Reading an interface one residue at a time: substitutions in a minibinder for a bacterial glycosyltransferase

The target is a glycosyltransferase from Chloroflexota, an enzyme of the family that transfers sugar units, and the sequence used may be one domain of it. The surface the binder covers combines a helical stretch from T167 to D178, a loop carrying the acidic residues D141 and D142, and a strand patch formed by P139, V183 and M185. It is therefore partly greasy and partly negatively charged, with P166 and H188 at its edges.

Target sequence: MTRRALIVMAKQPVAGQTKTRLSPPLSPSEAAELYTCLLLDTLEAVRDAARQLTLRPFIAFYPAQGQSEFQALAPDFQLLAQRGYNLSERLSGALLSVQKQGYDQVTAINSDSPALPATFLVQAYSELNDPGVDIVLGPCDDGGYYLIGWKRPYPNLVRDVTMSTPTVLADTVAMALDIGLRVAMLPHWYDVDDAAALSRLQASGHAGQHVKEFIGRSQPNL

The binder is a 63-residue minibinder, with a helix followed by strands that supply most of the contacts.

Starting binder sequence: MKEEERELIIELVRKAIELYDKSDEDYVYLKRDNVEVYIAEGYLIVQVGNKVYLFRLPERKKR

Computed backbone of the complex, before any changes:
Amino acid sequence: MTRRALIVMAKQPVAGQTKTRLSPPLSPSEAAELYTCLLLDTLEAVRDAARQLTLRPFIAFYPAQGQSEFQALAPDFQLLAQRGYNLSERLSGALLSVQKQGYDQVTAINSDSPALPATFLVQAYSELNDPGVDIVLGPCDDGGYYLIGWKRPYPNLVRDVTMSTPTVLADTVAMALDIGLRVAMLPHWYDVDDAAALSRLQASGHAGQHVKEFIGRSQPNL
Amino acid sequence: MKEEERELIIELVRKAIELYDKSDEDYVYLKRDNVEVYIAEGYLIVQVGNKVYLFRLPERKKR
């Protein structure tokens, strides 16, 4: 029986530290609240995927002091603290930590992708079931990825890529192909990190329930 | 490979390169049918169905 794990990479929301590129037009507390809504909608997408296939959901949270908040927020998810000085170390460490627990297929996703379809999450594991696939990536509009997954750990694909650049996806694909790995790509999606993406979210009419309620609270200062 | 598919790949790649070269975008993504094209600094990725191809590009001339 294939053992599947899905890791949500999450941060404790802090006004003035969370989603700061959205301030303006949002206030610092509104930006932190929007992140919380994006996170809650991401957790619902994961729960929906878990109803469709057997998987163990995790939250890799940051900072370590936030454990009790995440325990209360998502008691149905297994928690692990992110460790490392940068995103590359924290992401690769989370993937390895979960892989060491004996999972056959491990994915990690961000928590910034609005209305991320649960079918994309299910597709990731379907791709990994193919013996002709070594890794799966979910591409983002910013040139990064919203999902990375594998069935054997390849930590250098994360650790040796400079994160937060428009070349993250391409760098990762290039490194994977250079060592003979076969890559599957999920449908393209986006995250909400700046005013343009926020405007796209509002215009799309496609938001998860928590984000919809956030937007509907009498036309925030957008 | 079907001639129609080859023509679509050529057309979409050409369009993606034109958009990337003429804009200030750091990343270009286009999709039509089963063909997807991704461009970032130094790279062109073409996906046809479940096959992924990567090509290295010269650096974009700054405007």
């Amino acid at each position: 029986m294939t053992r599947r794990a899905l890791i949500v990479m999450a941060k404790q929301p802090v006004a003035g530290q969370t989603k700061t590129r959205l301030s303006p037009p949002l206030s610092p507390s509104e930006a932190a609240e929007l992140y919380t809504c994006l996170l809650l909608d991401t957790l619902e997408a994961v729960r929906d995927a878990a109803r469709q296939l057997t998987l163990r959901p995790f939250i890799a949270f940051y900072p370590a002091q936030g454990q009790s908040e995440f325990q209360a927020l998502a008691p149905d998810f297994q928690l692990l603290a992110q460790r490392g000085y940068n995103l590359s170390e924290r992401l690769s460490g989370a993937l390895l930590s979960v892989q060491k627990q004996g999972y056959d297929q491990v994915t990690a996703i961000n928590s910034d992708s609005p209305a991320l379809p649960a079918t994309f999450l299910v597709q990731a594991y379907s791709e990994l079931n193919d013996p002709g696939v070594d890794i799966v990536l979910g591409p983002c509009d910013d040139g990064g990825y919203y999902l990375i997954g594998w069935k054997r750990p390849y930590p250098n694909l994360v650790r040796d890529v400079t994160m937060s650049t428009p070349t993250v996806l391409a760098d990762t694909v290039a490194m994977a192909l250079d060592i003979g790995l076969r890559v599957a790509m999920l449908p393209h999606w986006y995250d909400v990190d700046d005013a343009a993406a926020l405007s796209r979210l509002q215009a799309s009419g496609h938001a998860g329930q928590h984000v919809k309620e956030f937007i509907g609270r009498s036309q925030p200062n957008l | 490979m079907k001639e129609e598919e080859r023509e679509l790949i050529i057309e979409l790649v050409r369009k993606a390169i034109e958009l990337y070269d003429k804009s200030d975008e750091d990343y270009v993504y286009l999709k039509r049918d089963n063909v997807e094209v991704y461009i970032a600094e130094g790279y062109l990725i073409v996906q046809v169905g479940n096959k992924v191809y990567l090509f290295r590009l010269p650096e974009r001339k700054k405007r």

In the starting model, binder residues Y27, Y29, Y38 and Y43 spread aromatic rings over the target. Y27 reaches D141, D142, G143 and H188, and Y43 sits over A170, D171 and A174. I45 and L54 cover the greasy face of the helix, R56 pairs with D178, and smaller contacts come from D26, A40 and Q47. Each round below makes one substitution in the reference, meaning the best-scoring design so far, and a substitution is kept only if it scores above it. Structures and scores alike are computed by a prediction model, and no experiment has confirmed any of them.

The first round is V52F. Binder V52, on the fourth strand, only grazes target residues V173, V183 and M185. The variant scores far below the reference, so V52 stays. The model no longer places the binder with confidence, which leaves no new contacts to read. Phenylalanine is much larger than valine, and the likely problem is that this spot has no space for the extra bulk.

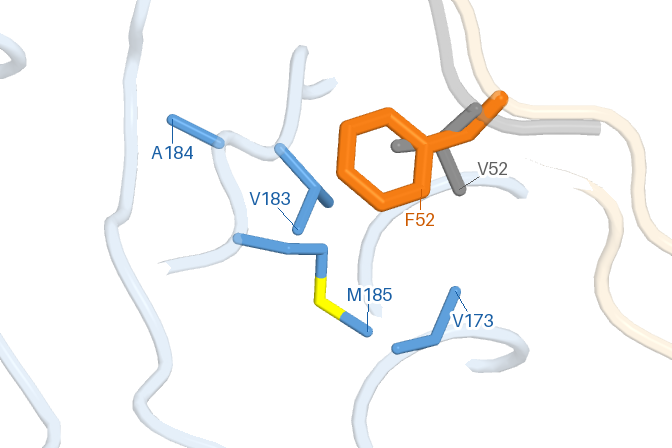
V52F in close-up, laid onto the earlier design's pose, with the old side chain gray, the new one orange and target residues V173, V183, A184 and M185 blue. Throughout, dashed lines are the polar contacts of just the one model drawn; the text goes by what most predictions agree on, which may be fewer bonds.

Next comes D26Y, in a binder loop where D26 rests against the target's P166. The score falls far below the reference, and D26 is retained. Again there is no trustworthy placement to examine. The substitution adds size and removes a negative charge at once, so this result cannot say which of the two matters.

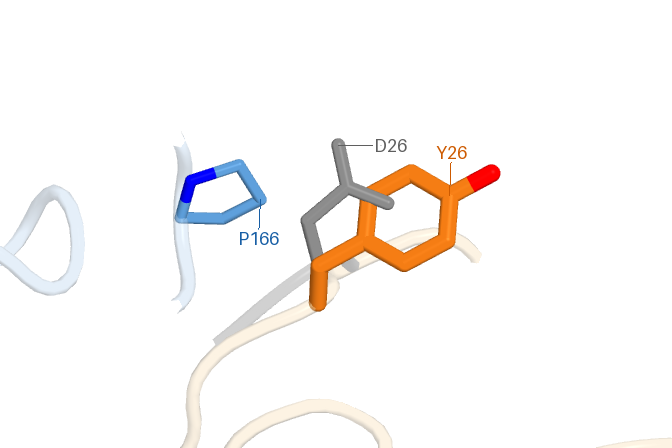
D26Y in close-up, beside target residue P166.

The third round is E41F. E41 lies in a binder loop and makes only slight contact with the target's T167. Phenylalanine here scores far below the reference and is dropped. The model does not settle on a pose, and the starting contact is too small to explain so large a loss; a bulky ring may simply be hard to fit in this loop.

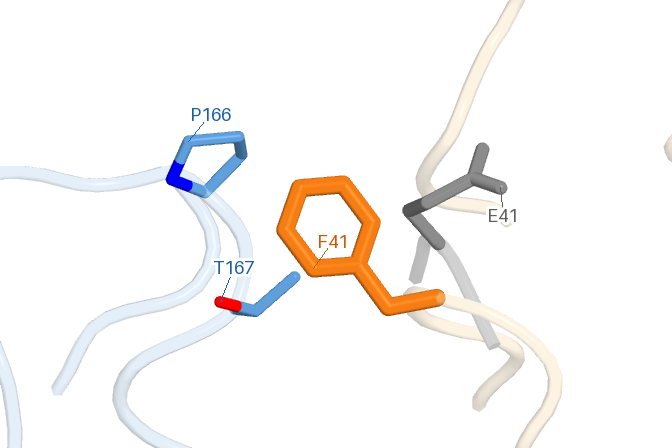
E41F in close-up, with target residues P166 and T167.

The fourth round, Y27T, changes a residue with many contacts. Y27 lies against D141, D142 and G143 of the target, and both touches and hydrogen-bonds to H188. The variant scores far below the reference, so the tyrosine remains. The binder is not confidently placed. Threonine keeps a hydroxyl but has no ring and much less surface, and that lost surface is the probable reason.

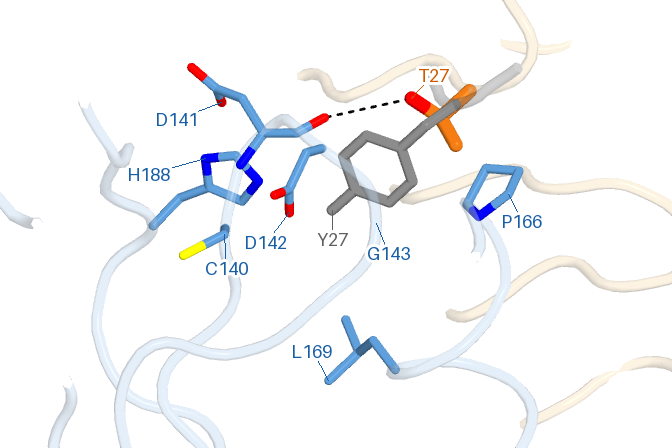
Y27T in close-up, with target residues C140, D141, D142, G143, P166, L169 and H188.

Y43V follows, on the third strand. Y43 covers A170, D171 and A174 on the target helix and hydrogen-bonds to D171. The outcome is a score far below the reference, and Y43 is kept. No reliable pose is returned. Valine is greasy enough for the alanines, but it is smaller and cannot hydrogen-bond through its side chain, so D171 probably loses its partner.

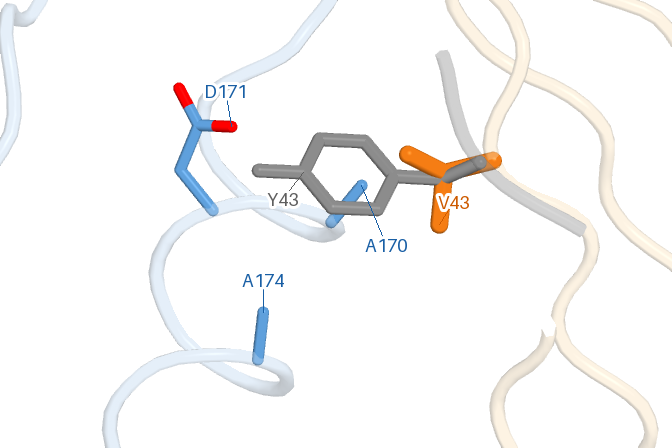
Y43V in close-up, with target residues A170, D171 and A174.

The sixth round is A40F. A40, on the second strand, is a small residue resting on the target's T167. Enlarging it to phenylalanine scores far below the reference, and alanine stays. The prediction gives no dependable arrangement of the two proteins. The likely reason is size: a large ring has to go where a single methyl group sat.

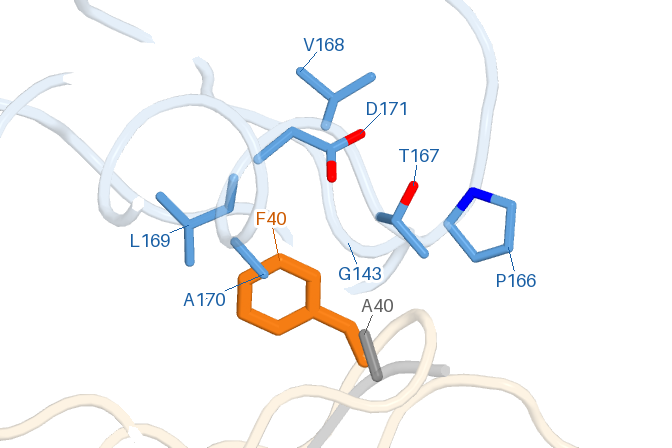
A40F in close-up, laid onto the earlier design's pose, with target residues G143, P166, T167, V168, L169, A170 and D171.

The seventh round returns to the loop at position 41 with E41P, replacing the glutamate that just brushes T167. This variant scores above the reference and becomes the new one, so P41 is carried forward. The proline now lies against both P166 and T167 of the target. A compact, nonpolar side chain probably suits this small patch better than a charged one.

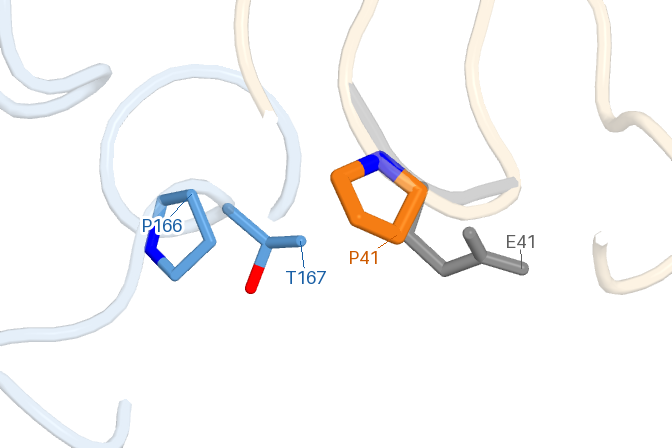
E41P in close-up, with target residues P166 and T167.

With P41 in place, the eighth round tries Y27K. In this reference Y27 touches D141 and G143 and hydrogen-bonds to H188. Lysine might look attractive beside acidic residues, yet it scores far below the reference and is rejected. The pose is again uncertain. As with threonine, the ring is gone, and a positive charge apparently does not make up for it.

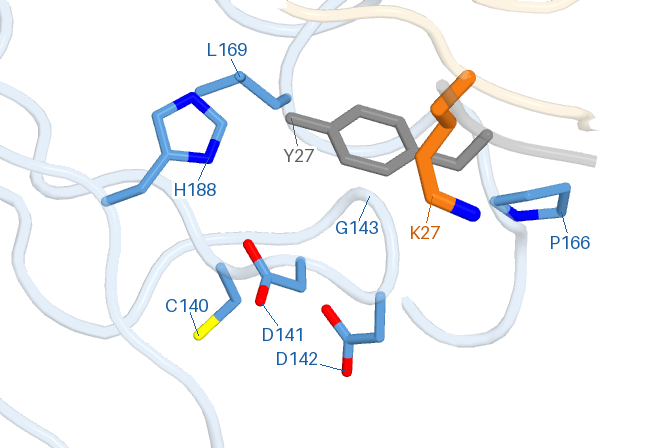
Y27K in close-up, with target residues C140, D141, D142, G143, P166, L169 and H188.

The ninth round, A40H, goes back to the alanine that sits on T167. Histidine scores level with the reference, so it is not adopted. It does gain contacts, reaching G143, T167, L169 and A170 and hydrogen-bonding to the backbone of P166. Why these additions bring no gain is not evident from the contacts; some hidden cost may cancel them.

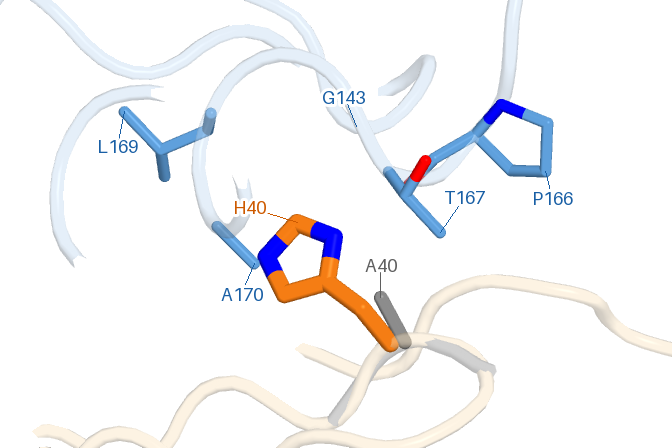
A40H in close-up, with target residues G143, P166, T167, L169 and A170.

A40Y tests a larger polar ring at the same position, again in place of the alanine on T167. It scores far below the reference, and A40 stays. Here the model does show contacts: Y40 meets G143, L169 and A170 but no longer T167. Meanwhile the binder's Y27 loses its contact with G143, Y38 with L169, and Y43 with D171. The bulk of the new side chain probably crowds out these neighbors.

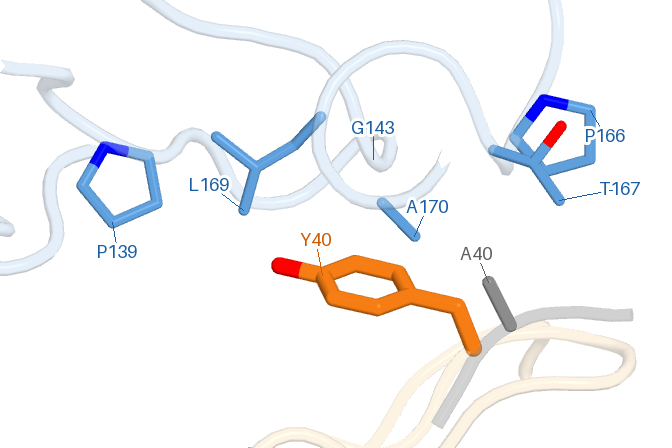
A40Y in close-up, with target residues P139, G143, P166, T167, L169 and A170.

The eleventh round is L54V, on the fourth strand, where L54 covers V173 and A174 of the target helix. The shorter side chain scores far below the reference, and leucine is kept. V54 still touches V173 and A174 and even adds L177, while the binder's Y43 loses its contact with A174. Valine's smaller size may leave the greasy surface less well filled, though the contacts alone do not account for so large a drop.

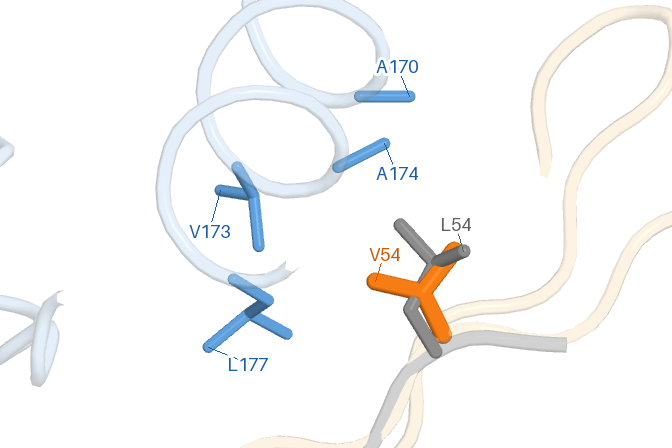
L54V in close-up, with target residues A170, V173, A174 and L177.

R56M comes next, also on the fourth strand. R56 forms a salt bridge with D178 of the target. Methionine scores far below the reference, so the arginine remains. No confident placement results. Methionine is long and flexible but uncharged, and losing the partner for D178 is the likely reason.

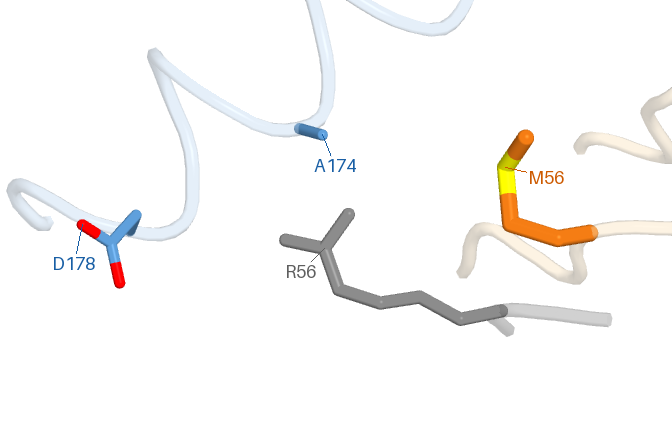
R56M in close-up, with target residues A174 and D178.

The thirteenth round is N50R, in a binder loop where N50 has only a slight contact with the target's V183. The variant scores above the reference and replaces it, so R50 joins P41 in the design carried forward. The arginine forms salt bridges with E127 and D130 of the target. Opposite charges meeting is the natural explanation, since asparagine is neutral and shorter.

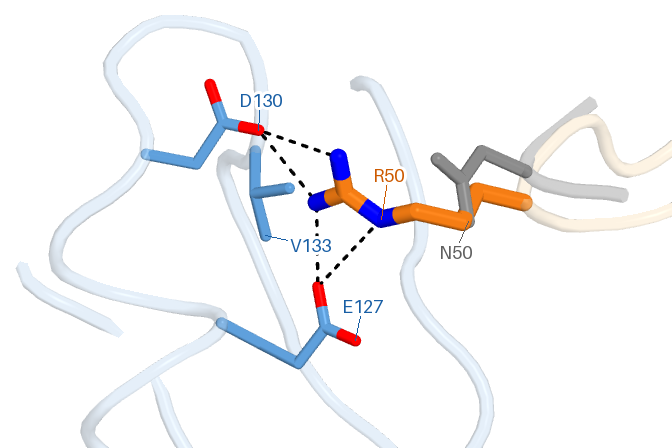
N50R in close-up, with target residues E127, D130 and V133.

I17L moves to the binder's helix, where I17 has no steady contact with the target. It scores about the same as the reference, and isoleucine stays. Leucine makes no steady contact either. The two side chains are similar in size and greasiness, so a neutral result away from the interface is unsurprising.

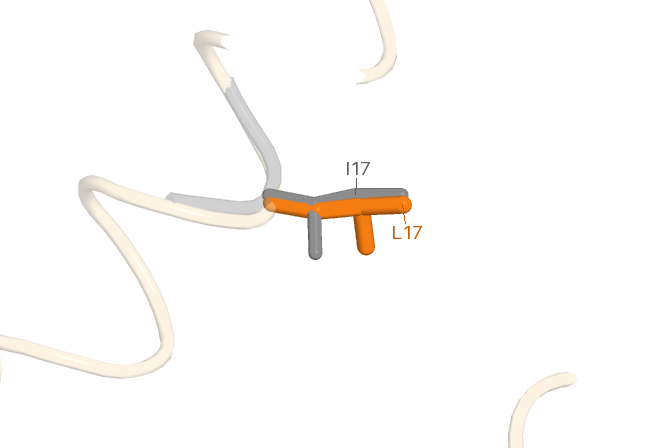
I17L in close-up, where no target residue is close enough to be drawn.

The fifteenth round, R50L, tests the new arginine and its salt bridges to E127 and D130. Leucine scores far below the reference, and R50 is kept. The replacement only skims V183, and both acidic partners are left unpaired. The loss of positive charge is the probable cause.

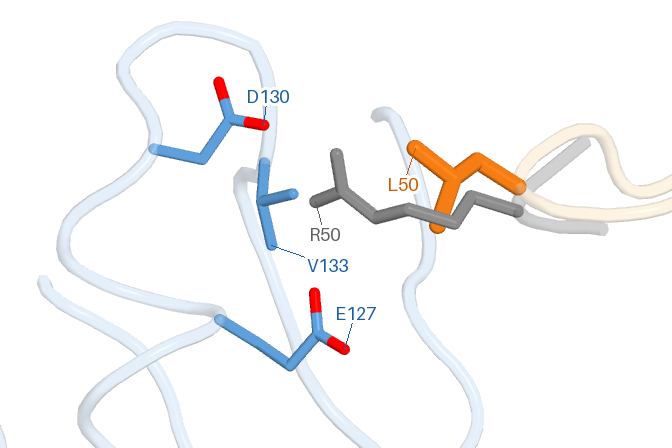
R50L in close-up, with target residues E127, D130 and V133.

R50Q asks a finer question at the same place: can a polar but neutral side chain stand in for the arginine that bridges E127 and D130? It scores far below the reference and is set aside. Q50 stays near E127, D130 and V183, but its contacts are slight. Polarity without charge seems not to be enough here.

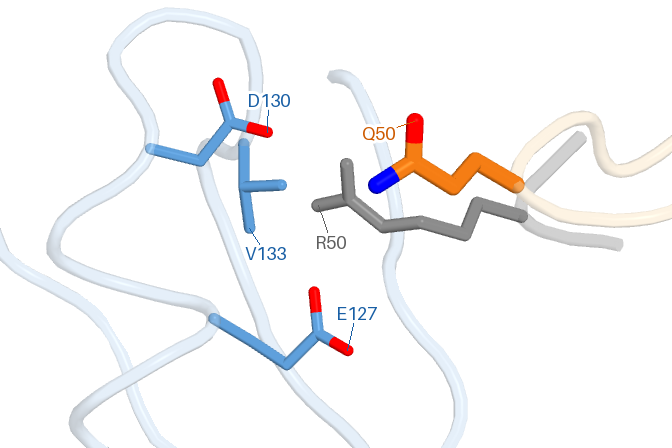
R50Q in close-up, with target residues E127, D130 and V133.

Y43D returns to the tyrosine that covers A170, D171 and A174 and hydrogen-bonds to D171. Aspartate scores far below the reference, and Y43 stays in place. The model offers no confident pose to inspect. The ring is lost, as it was with valine, and a second negative charge now faces D171, which probably makes matters worse.

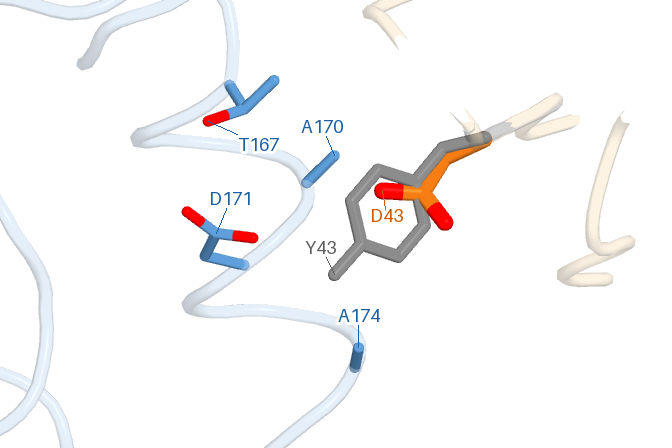
Y43D in close-up, laid onto the earlier design's pose, with target residues T167, A170, D171 and A174.

That was the last round. The best design carries two substitutions, E41P and N50R, and scores far above the starting binder. Each raised the score when it was introduced, and the original aromatic, greasy and charged contacts are largely preserved around them.

Final binder sequence: MKEEERELIIELVRKAIELYDKSDEDYVYLKRDNVEVYIAPGYLIVQVGRKVYLFRLPERKKR

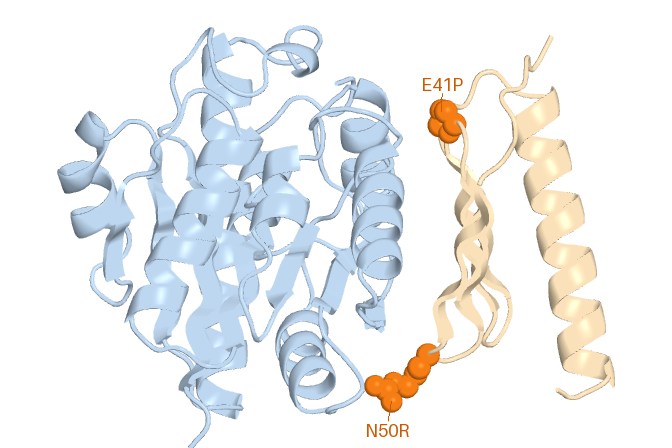
The whole final complex, with the target pale blue, the binder pale orange and the side chains that differ from the start shown as orange spheres.

For this target, the predictions favor a binder that keeps tyrosine at 27 and 43. Y27 serves the loop around D141 and G143 together with H188, and neither threonine nor lysine replaces it. Y43 serves A170, D171 and A174, and both valine and aspartate fail there. Arginine is favored where the target is acidic: R50 faces E127 and D130, where leucine and glutamine fall far short, and R56 faces D178, where methionine does. Acidic patches do not call for positive charge everywhere, however, as lysine at 27 shows.

Size needs equal care. Position 40 favors a small side chain; histidine is tolerated without gain, while phenylalanine and tyrosine score far lower. Position 41 favors compact proline against P166 and T167, not phenylalanine. Leucine at 54 is preferred to valine over V173 and A174. Large aromatics at 26 and 52 are best avoided, though each rests on a single trial. Y29, Y38, I45 and Q47 also touch the target but were never varied, so their importance is presumed from contacts alone.